# Nanobody substitutions against precorrin-6y C5,15-methyltransferase (decarboxylating) subunit CbiE

Target, CbiE from Bacillota: MNPVRGKLTIVGCGPGGREYLTVQAGLAVQKAELLCGPQFLLDLFPGAKTQRVVVGADAWQVVDLVGSKIEAYRVVLLVTGDPGLHSLAQPVIRLLGRDRVQIVPGISSTQLAFAHLALPWEQARFFSLHGVREELVPAILQQFSVAPVGALLCSPTWTPRRVLEQIADVAGYRTVHVLSDLGRSSEYRISGRVANLALWAQGSGRSLVILTED

Starting nanobody, numbered sequentially along the chain: EVQLVESGGGLVQPGGSLRLSCAASGFTVSSYNMAWFRQAPGKEREGVSGIFPDDGSIYYADSVKGRFTISSDNAKNTVYLQMNSLRPEDTAVYYCARKNKSSRRRSTEKAFDYWGKGTLVTVSS

Here is the predicted structure of the unmutated complex.
């Protein structure tokens, strides 16, 4: 999918290594007239001669910049992973409108986690504690704990250990996998039963907890 | 009737090694999930390593991976913790514990129902 004037093209860059970039992502960047993103994603494209603007995680900053530019320039916004999952893309799309956006997919952390486990995931349920108010967390964890296959994104306050401790009454005998920083040098994985793994599991708010059938 | 007796602690220089033993009586060690915990002065008790037959796994805290090795000798009914490349931050009282087979507790530490009295490890230059 090639960038066009009149739309913002949002490109998923995967977990952070050049080997995870899609060919389509590379082609989109080549055709961009303005390339926006955090510095570490811009660094994945060192040969690009396109004008570059560093943006952070603030959707208003991004929309203010691109709203004045997309009619005149082919604008690309770089995001980590896939734009459809836990991404700056969602608030940007909400503010601009779907008819003003094109998406180039990337490899999500969830997709990569199931690939590392060699598990099918077409029936998986997806949950996130990222940005969730504390009073809503118990209901999400209850739904997660009974899912036949579930993938849950942790948060800074809801670490893998805390999640496993919370679901142990319902899911204690189930097989669980904790995966963090997939595709990066700090990649971490541990597997076991929920009731056993809480004591040993580590990881930060960018960890995934995956419950499986056994 | 159930007892866990730790031994092998002592004073060691940084970079040194120690082997801790947990002699169990009143039950068969290979039938239970067994773990080593440690508690440094002023800190909460933390898990160090576990040997868990129910899921066939051996666990290590990230801070000790590659340096510590847990094992068991079923003939002697004993669990071991081989500690290599010791650091001052490994200084603690080390405890052996047995997990309750039917526990569904939210805190996994509270799932351990029998504890030894501990053996002191001091890593100091």
């Amino acid at each position: 999918m090639n960038p066009v004037r009149g739309k913002l093209t949002i490109v998923g860059c995967g977990p952070g290594g050049r080997e995870y970039l899609t060919v389509q992502a590379g082609l989109a960047v080549q055709k961009a007239e303005l390339l926006c993103g955090p510095q570490f994603l811009l660094d994945l494209f060192p040969g690009a001669k396109t004008q570059r603007v560093v943006v952070g995680a603030d959707a208003w900053q991004v929309v203010d910049l691109v709203g004045s530019k997309i009619e005149a320039y082919r604008v690309v916004l770089l995001v980590t992973g896939d734009p459809g999952l836990h991404s700056l893309a969602q608030p940007v799309i909400r503010l601009l409108g779907r008819d003003r956006v094109q998406i180039v997919p990337g490899i999500s952390s969830t997709q990569l986690a199931f690939a590392h486990l060699a598990l099918p995931w077409e029936q998986a349920r997806f949950f996130s504690l990222h940005g969730v108010r504390e009073e809503l967390v118990p209901a999400i964890l209850q739904q997660f704990s009974v899912a036949p296959v579930g993938a849950l994104l942790c948060s800074p306050t809801w670490t893998p250990r805390r999640v496993l401790e919370q679901i142990a009454d319902v899911a204690g005998y189930r097989t669980v996998h904790v995966l963090s920083d997939l595709g990066r040098s700090s990649e971490y994985r541990i597997s076991g039963r929920v009731a056993n793994l809480a004591l040993w599991a580590q990881g930060s708010g960018r960890s995934l907890v995956i419950l499986t059938e056994d | 009737e159930v007892q866990l007796v730790e031994s092998g602690g002592g004073l060691v220089q940084p970079g040194g090694s120690l082997r801790l033993s947990c002699a169990a009586s009143g039950f068969t060690v290979s039938s239970y999930n067994m773990a080593w915990f440690r508690q440094a002065p002023g800190k909460e008790r933390e898990g160090v390593s576990g040997i868990f037959p129910d899921d066939g796994s051996i666990y290590y805290a990230d801070s000790v991976k590659g340096r510590f090795t847990i094992s068991s000798d079923n003939a002697k009914n004993t669990v071991y913790l081989q500690m290599n490349s010791l650091r001052p931050e490994d200084t603690a009282v080390y405890y052996c514990a047995r997990k309750n087979k039917s526990s569904r507790r939210r805190s996994t530490e509270k799932a351990f129902d029998y504890w030894g009295k501990g053996t002191l490890v001091t890593v100091s230059s």

All structures and effects on binding described here are computed, and none has been measured in an experiment.

## 1. Thr108 to Met, Phe112 to Ala

With Thr108 to Met and Phe112 to Ala in the binder's CDR3, the complex is predicted to be far looser than with the parent sequence, here the starting nanobody. Thr108 only grazes target Glu165, while Phe112 rests against target Leu199. Alanine would give up that hydrophobic contact, but the mutant cannot be placed reliably, so either substitution could be responsible. Neither is kept.

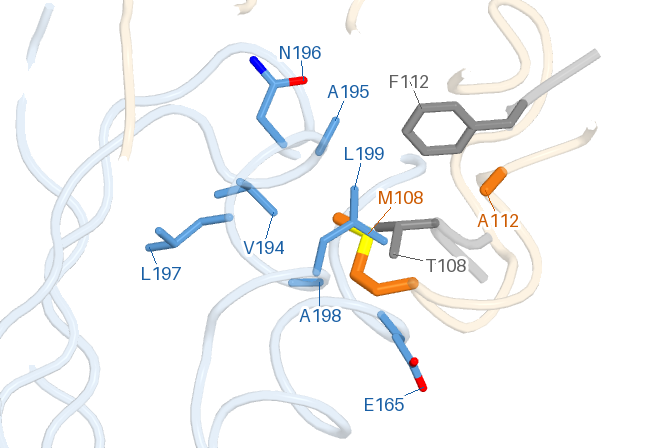
Thr108 to Met and Phe112 to Ala near target Glu165 and Leu199, with old side chains gray, new ones orange and target residues blue. Only one of the repeated predictions is pictured each time, with dashes for its possible hydrogen bonds; the text goes by what most predictions agree on, which may be fewer bonds.

## 2. Tyr59 to Asn, Ser107 to Val

The mutant with Tyr59 to Asn and Ser107 to Val is expected to bind much less tightly, and is dropped. Tyr59, in CDR2, lies across target Ile190, Asn196, Leu197 and Trp200, whereas Ser107, in CDR3, just brushes target Glu165. No dependable complex emerges. A small, polar asparagine would cover that largely hydrophobic patch poorly, making it the likelier cause.

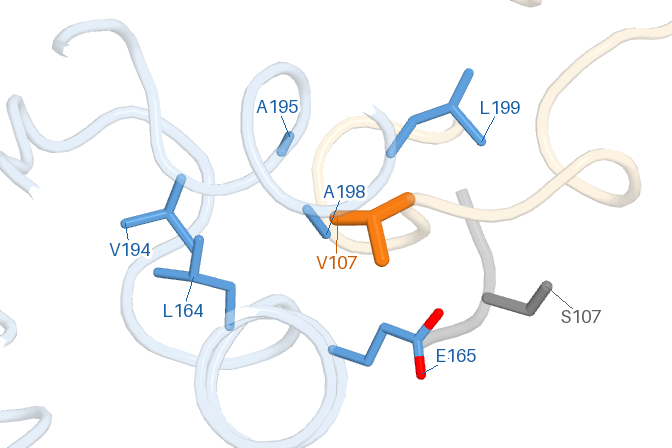
Ser107 to Val near target Glu165, Ala195 and Ala198.

## 3. Arg106 to Pro

Arg106 to Pro leaves predicted binding about the same. This CDR3 arginine has no lasting contact, while proline settles against target Glu165 and Ala168. Binder Ser107 gains hydrogen bonds to the target's Ala195 backbone and touches its Asn196, but binder Lys99 loses its bonds to both. The gains and losses may cancel, and the parent sequence stays.

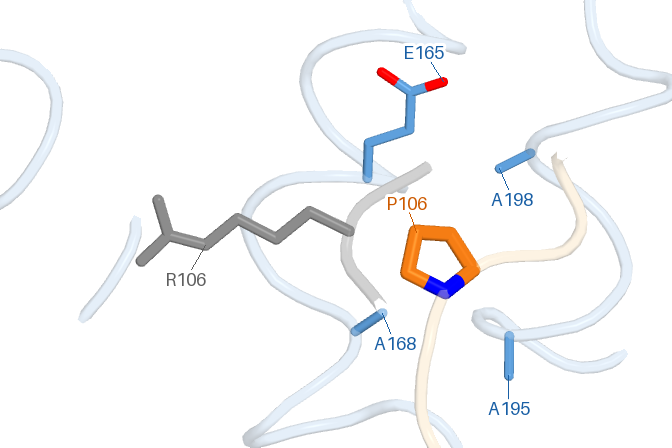
Arg106 to Pro beside target Glu165 and Ala168.

## 4. Gly50 to Asp, Ser107 to His

Gly50 to Asp with Ser107 to His probably brings a large loss in predicted affinity. Gly50, in CDR2, sits at the edge of target Trp200, and Ser107 is barely within reach of target Glu165. Aspartate could force bulk and charge against the indole ring, though the mutant's placement is too uncertain to clear histidine of blame. Both are discarded.

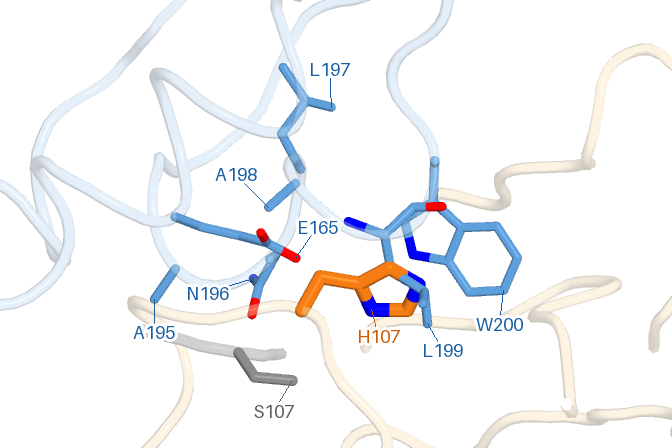
Ser107 to His near target Glu165, Ala195 and Ala198.

## 5. Asn33 to Ala, Lys101 to Val

Asn33 to Ala with Lys101 to Val seems to hurt modelled binding badly. Asn33, in CDR1, hydrogen-bonds to target Asn196, which alanine's methyl group cannot do. Lys101, in CDR3, has no stable partner on the target. The lost bond is the simpler explanation, although no convincing complex forms and valine might also disturb the loop. The parent sequence is unchanged.

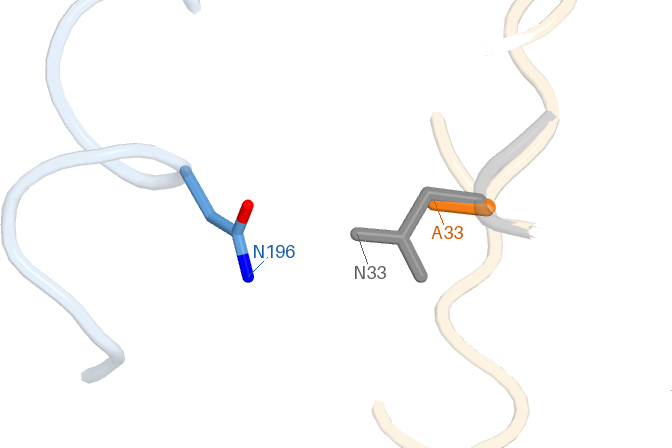
Asn33 to Ala beside target Asn196.

## 6. Arg104 to His, Ser107 to Gln

With Arg104 to His and Ser107 to Gln, the predicted complex is about as tight as before. Arg104, in CDR3, leans on target Tyr173, while histidine only skims target Gly172 and Ala195. Glutamine reaches further than serine, hydrogen-bonding to the backbone of target Leu164, Val194 and Ala198 and also touching Ala195. One substitution may offset the other, and neither is carried forward.

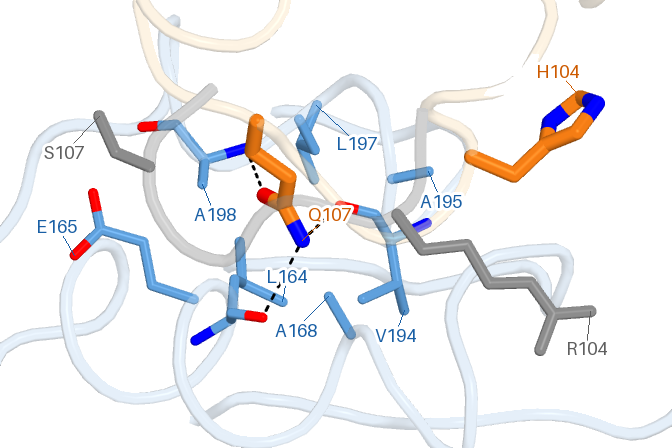
Ser107 to Gln and Arg104 to His, with target Leu164, Val194, Ala195 and Ala198.

## 7. Ser57 to Asn, Ser107 to Ala, Glu109 to Ile

The mutant carrying Ser57 to Asn, Ser107 to Ala and Glu109 to Ile is expected to bind more tightly, and becomes the parent sequence. In CDR2, Ser57 hardly reaches target Ser191, but the longer asparagine hydrogen-bonds to that strand residue's backbone. Ala107 nestles against target Ala195 and Ala198, a small nonpolar group meeting a nonpolar helix surface. Position 109 makes no persistent contact before or after. The new contacts plausibly help, but their shares cannot be separated.

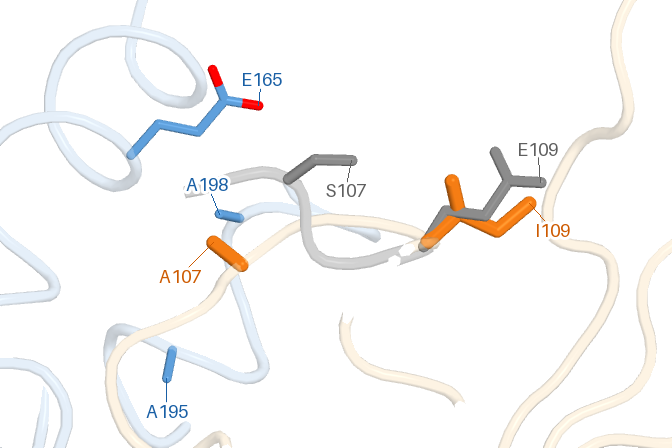
Ser107 to Ala and Glu109 to Ile, with target Glu165, Ala195 and Ala198.

## 8. Gly50 to Phe, Tyr59 to Arg, Arg104 to Lys

Combining Gly50 to Phe, Tyr59 to Arg and Arg104 to Lys gives a far weaker predicted binder, which is set aside. Arg104 now only skirts target Gly172, Tyr173 and Ala195, so it has little contact to lose. Phenylalanine could crowd target Trp200, and arginine would bring charge to the hydrophobic patch under Tyr59. With no trustworthy model of the complex, both remain inferences.

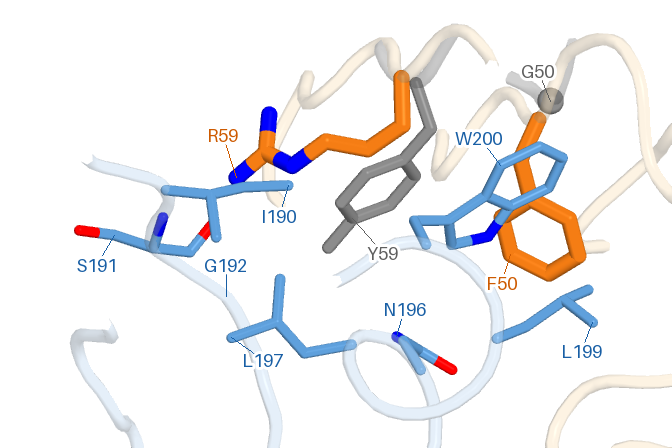
Tyr59 to Arg and Gly50 to Phe near target Ile190, Leu197 and Trp200.

## 9. Tyr59 to Arg, Arg106 to Lys

Tyr59 to Arg with Arg106 to Lys probably costs a great deal of predicted affinity, and no well-defined complex results. Arg106 only grazes target Ala195, and lysine preserves its charge. Suspicion therefore falls on exchanging tyrosine's ring for a charged chain over target Ile190, Leu197 and Trp200. Neither substitution is retained.

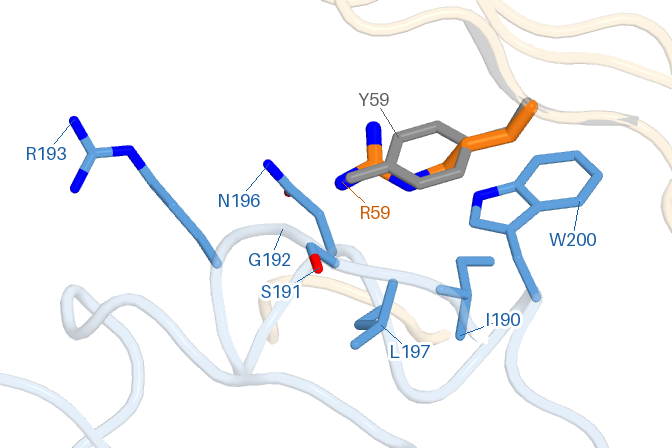
Tyr59 to Arg near target Ile190, Asn196, Leu197 and Trp200.

## 10. Phe52 to Tyr

Phe52 to Tyr seems to help modelled binding. In CDR2, either ring lies against target Asn196 and Trp200, but tyrosine also hydrogen-bonds to Trp200. As this is the only substitution, the gain belongs to it, most likely because the hydroxyl adds a bond without sacrificing aromatic contact. Tyr52 joins the parent sequence.

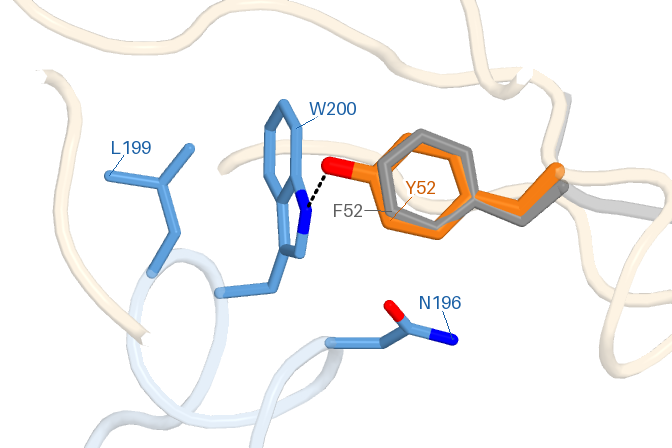
Phe52 to Tyr beside target Asn196 and Trp200.

## 11. Ala35 to Ser

With Ala35 to Ser, the predicted complex is essentially as tight as that of the parent sequence. Both small side chains make only glancing contact with target Trp200 from CDR1. Here the added hydroxyl finds no bonding partner on the target, which may explain the indifference. Ala35 stays.

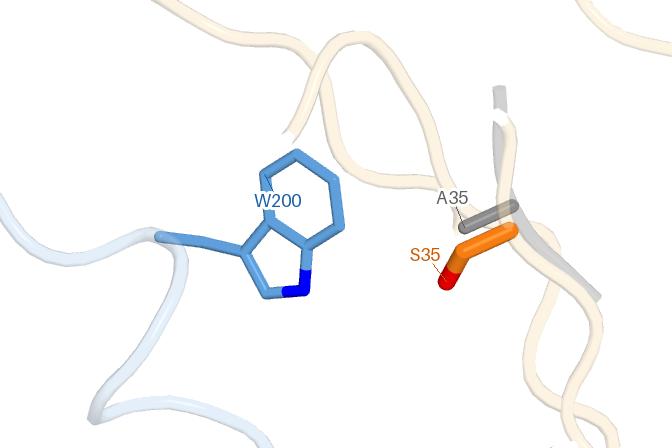
Ala35 to Ser beside target Trp200.

## 12. Gly50 to Pro, Tyr59 to Ser, Thr108 to Pro

The mutant with Gly50 to Pro, Tyr59 to Ser and Thr108 to Pro is expected to bind far less tightly, and is not kept. Serine is too short to replace Tyr59 across target Ile190, Leu197 and Trp200. Prolines could also distort the binder's backbone at Gly50, next to target Trp200, and at Thr108, which now rests on target Glu165. The mutant's position on the target is unresolved, leaving all three suspect.

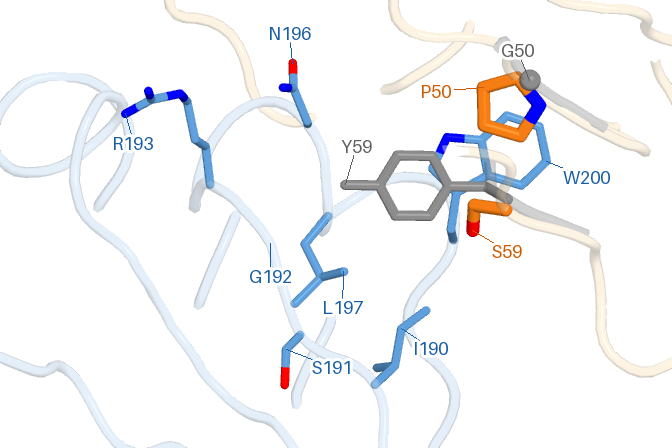
Tyr59 to Ser and Gly50 to Pro near target Ile190, Leu197 and Trp200.

## 13. Gly50 to Val, Arg104 to Gly, Arg105 to Ser

Gly50 to Val, Arg104 to Gly and Arg105 to Ser together make a much weaker predicted binder, with no credible bound arrangement. Arg105, in CDR3, lies against target Asp169, so serine removes a positive charge beside an acid. Arg104 only brushes target Gly172 and Ala195. Valine might crowd target Trp200, as might the other replacements for Gly50, though none is tested alone. The parent sequence stands.

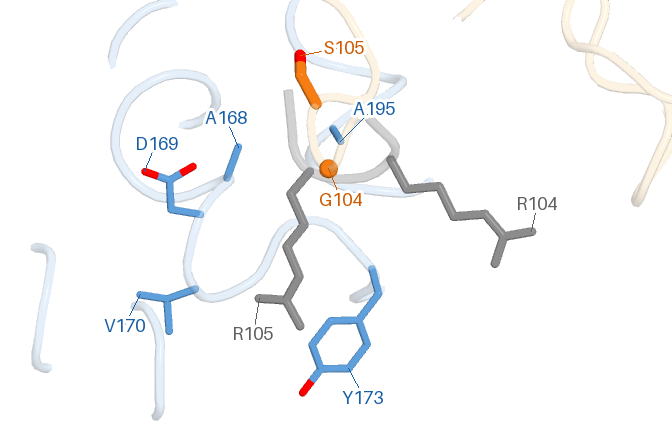
Arg105 to Ser and Arg104 to Gly near target Asp169, Tyr173 and Ala195.

## 14. Lys99 to Glu, Thr108 to Gly

Lys99 to Glu with Thr108 to Gly probably brings a gain in predicted affinity, and both enter the parent sequence. Lys99, in CDR3, hydrogen-bonds to target Asn196 and the Ala195 backbone, whereas glutamate scarcely meets Asn196. Glycine gives up threonine's contact with target Glu165 and lightly touches target Ala195, Ala198 and Leu199. These sparser contacts do not explain the gain. A change in loop shape is possible, but neither substitution can be credited individually.

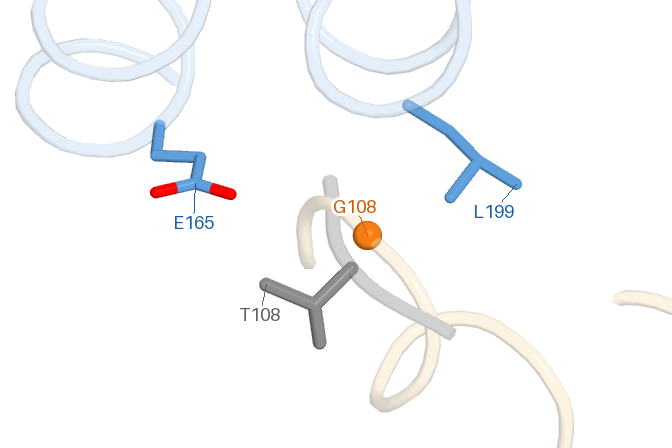
Thr108 to Gly near target Glu165 and Leu199.

## 15. Tyr59 to Leu

Tyr59 to Leu seems neutral for modelled binding. Leucine keeps contact with target Ile190 and Trp200 but loses Asn196 and Leu197. Meanwhile, binder Asp55 gains contact with target Gly192 and a hydrogen bond to the target's Arg193 backbone, perhaps compensating. Set against the mutants with asparagine, arginine or serine here, this suggests that hydrophobic bulk matters more than aromaticity. Tyr59 is retained.

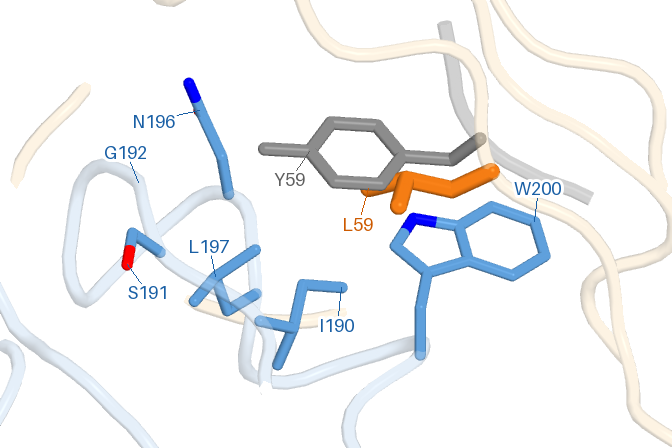
Tyr59 to Leu near target Ile190, Asn196, Leu197 and Trp200.

## What this target wants from a binder

The best design is mutant 14, carrying Phe52 to Tyr, Ser57 to Asn, Lys99 to Glu, Ser107 to Ala, Thr108 to Gly and Glu109 to Ile. It is predicted to bind far better than the starting nanobody, with moderate confidence in the modelled interface.

Final sequence: EVQLVESGGGLVQPGGSLRLSCAASGFTVSSYNMAWFRQAPGKEREGVSGIYPDDGNIYYADSVKGRFTISSDNAKNTVYLQMNSLRPEDTAVYYCARENKSSRRRAGIKAFDYWGKGTLVTVSS

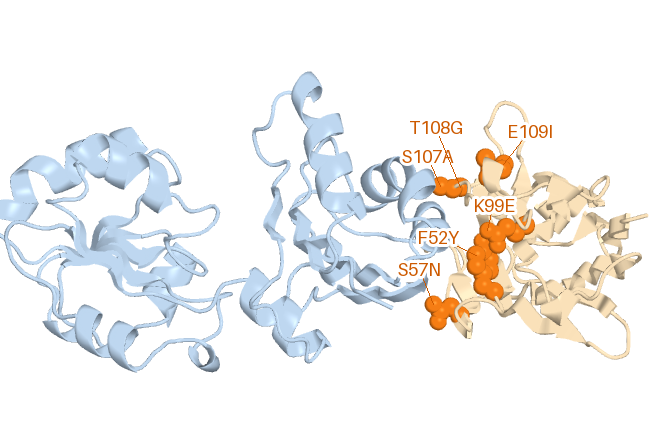
The final complex, with the target pale blue, the binder pale orange and side chains that differ from the start as orange spheres.

The predictions favor a binder centered on the target helix bearing Asn196 and Trp200, and on the strand beside it. Target Asn196 takes hydrogen bonds from the binder's small polar residues Asn33, Asp54 and Asp55. Target Trp200 is well served by an aromatic ring with a hydroxyl at binder position 52, the only gain traced to a single substitution. Binder position 59 appears to need a large hydrophobic side chain, tyrosine or leucine, over target Ile190 and Trp200.

Around this core, binder Asn57 bonds to the target's Ser191 backbone, Phe37 covers target Leu199, and Asp62 touches target Gln202. CDR3 looks more adaptable: the predictions accept small residues at 107 and 108, with Ala107 finally resting on target Glu165, and do not require Lys99's hydrogen bonds.

The predictions argue against replacing binder Gly50, putting charged or small polar residues at 59, or stripping the side chains of Asn33, Arg105 or Phe112. Each of these warnings comes from mutants with several substitutions, so each remains tentative.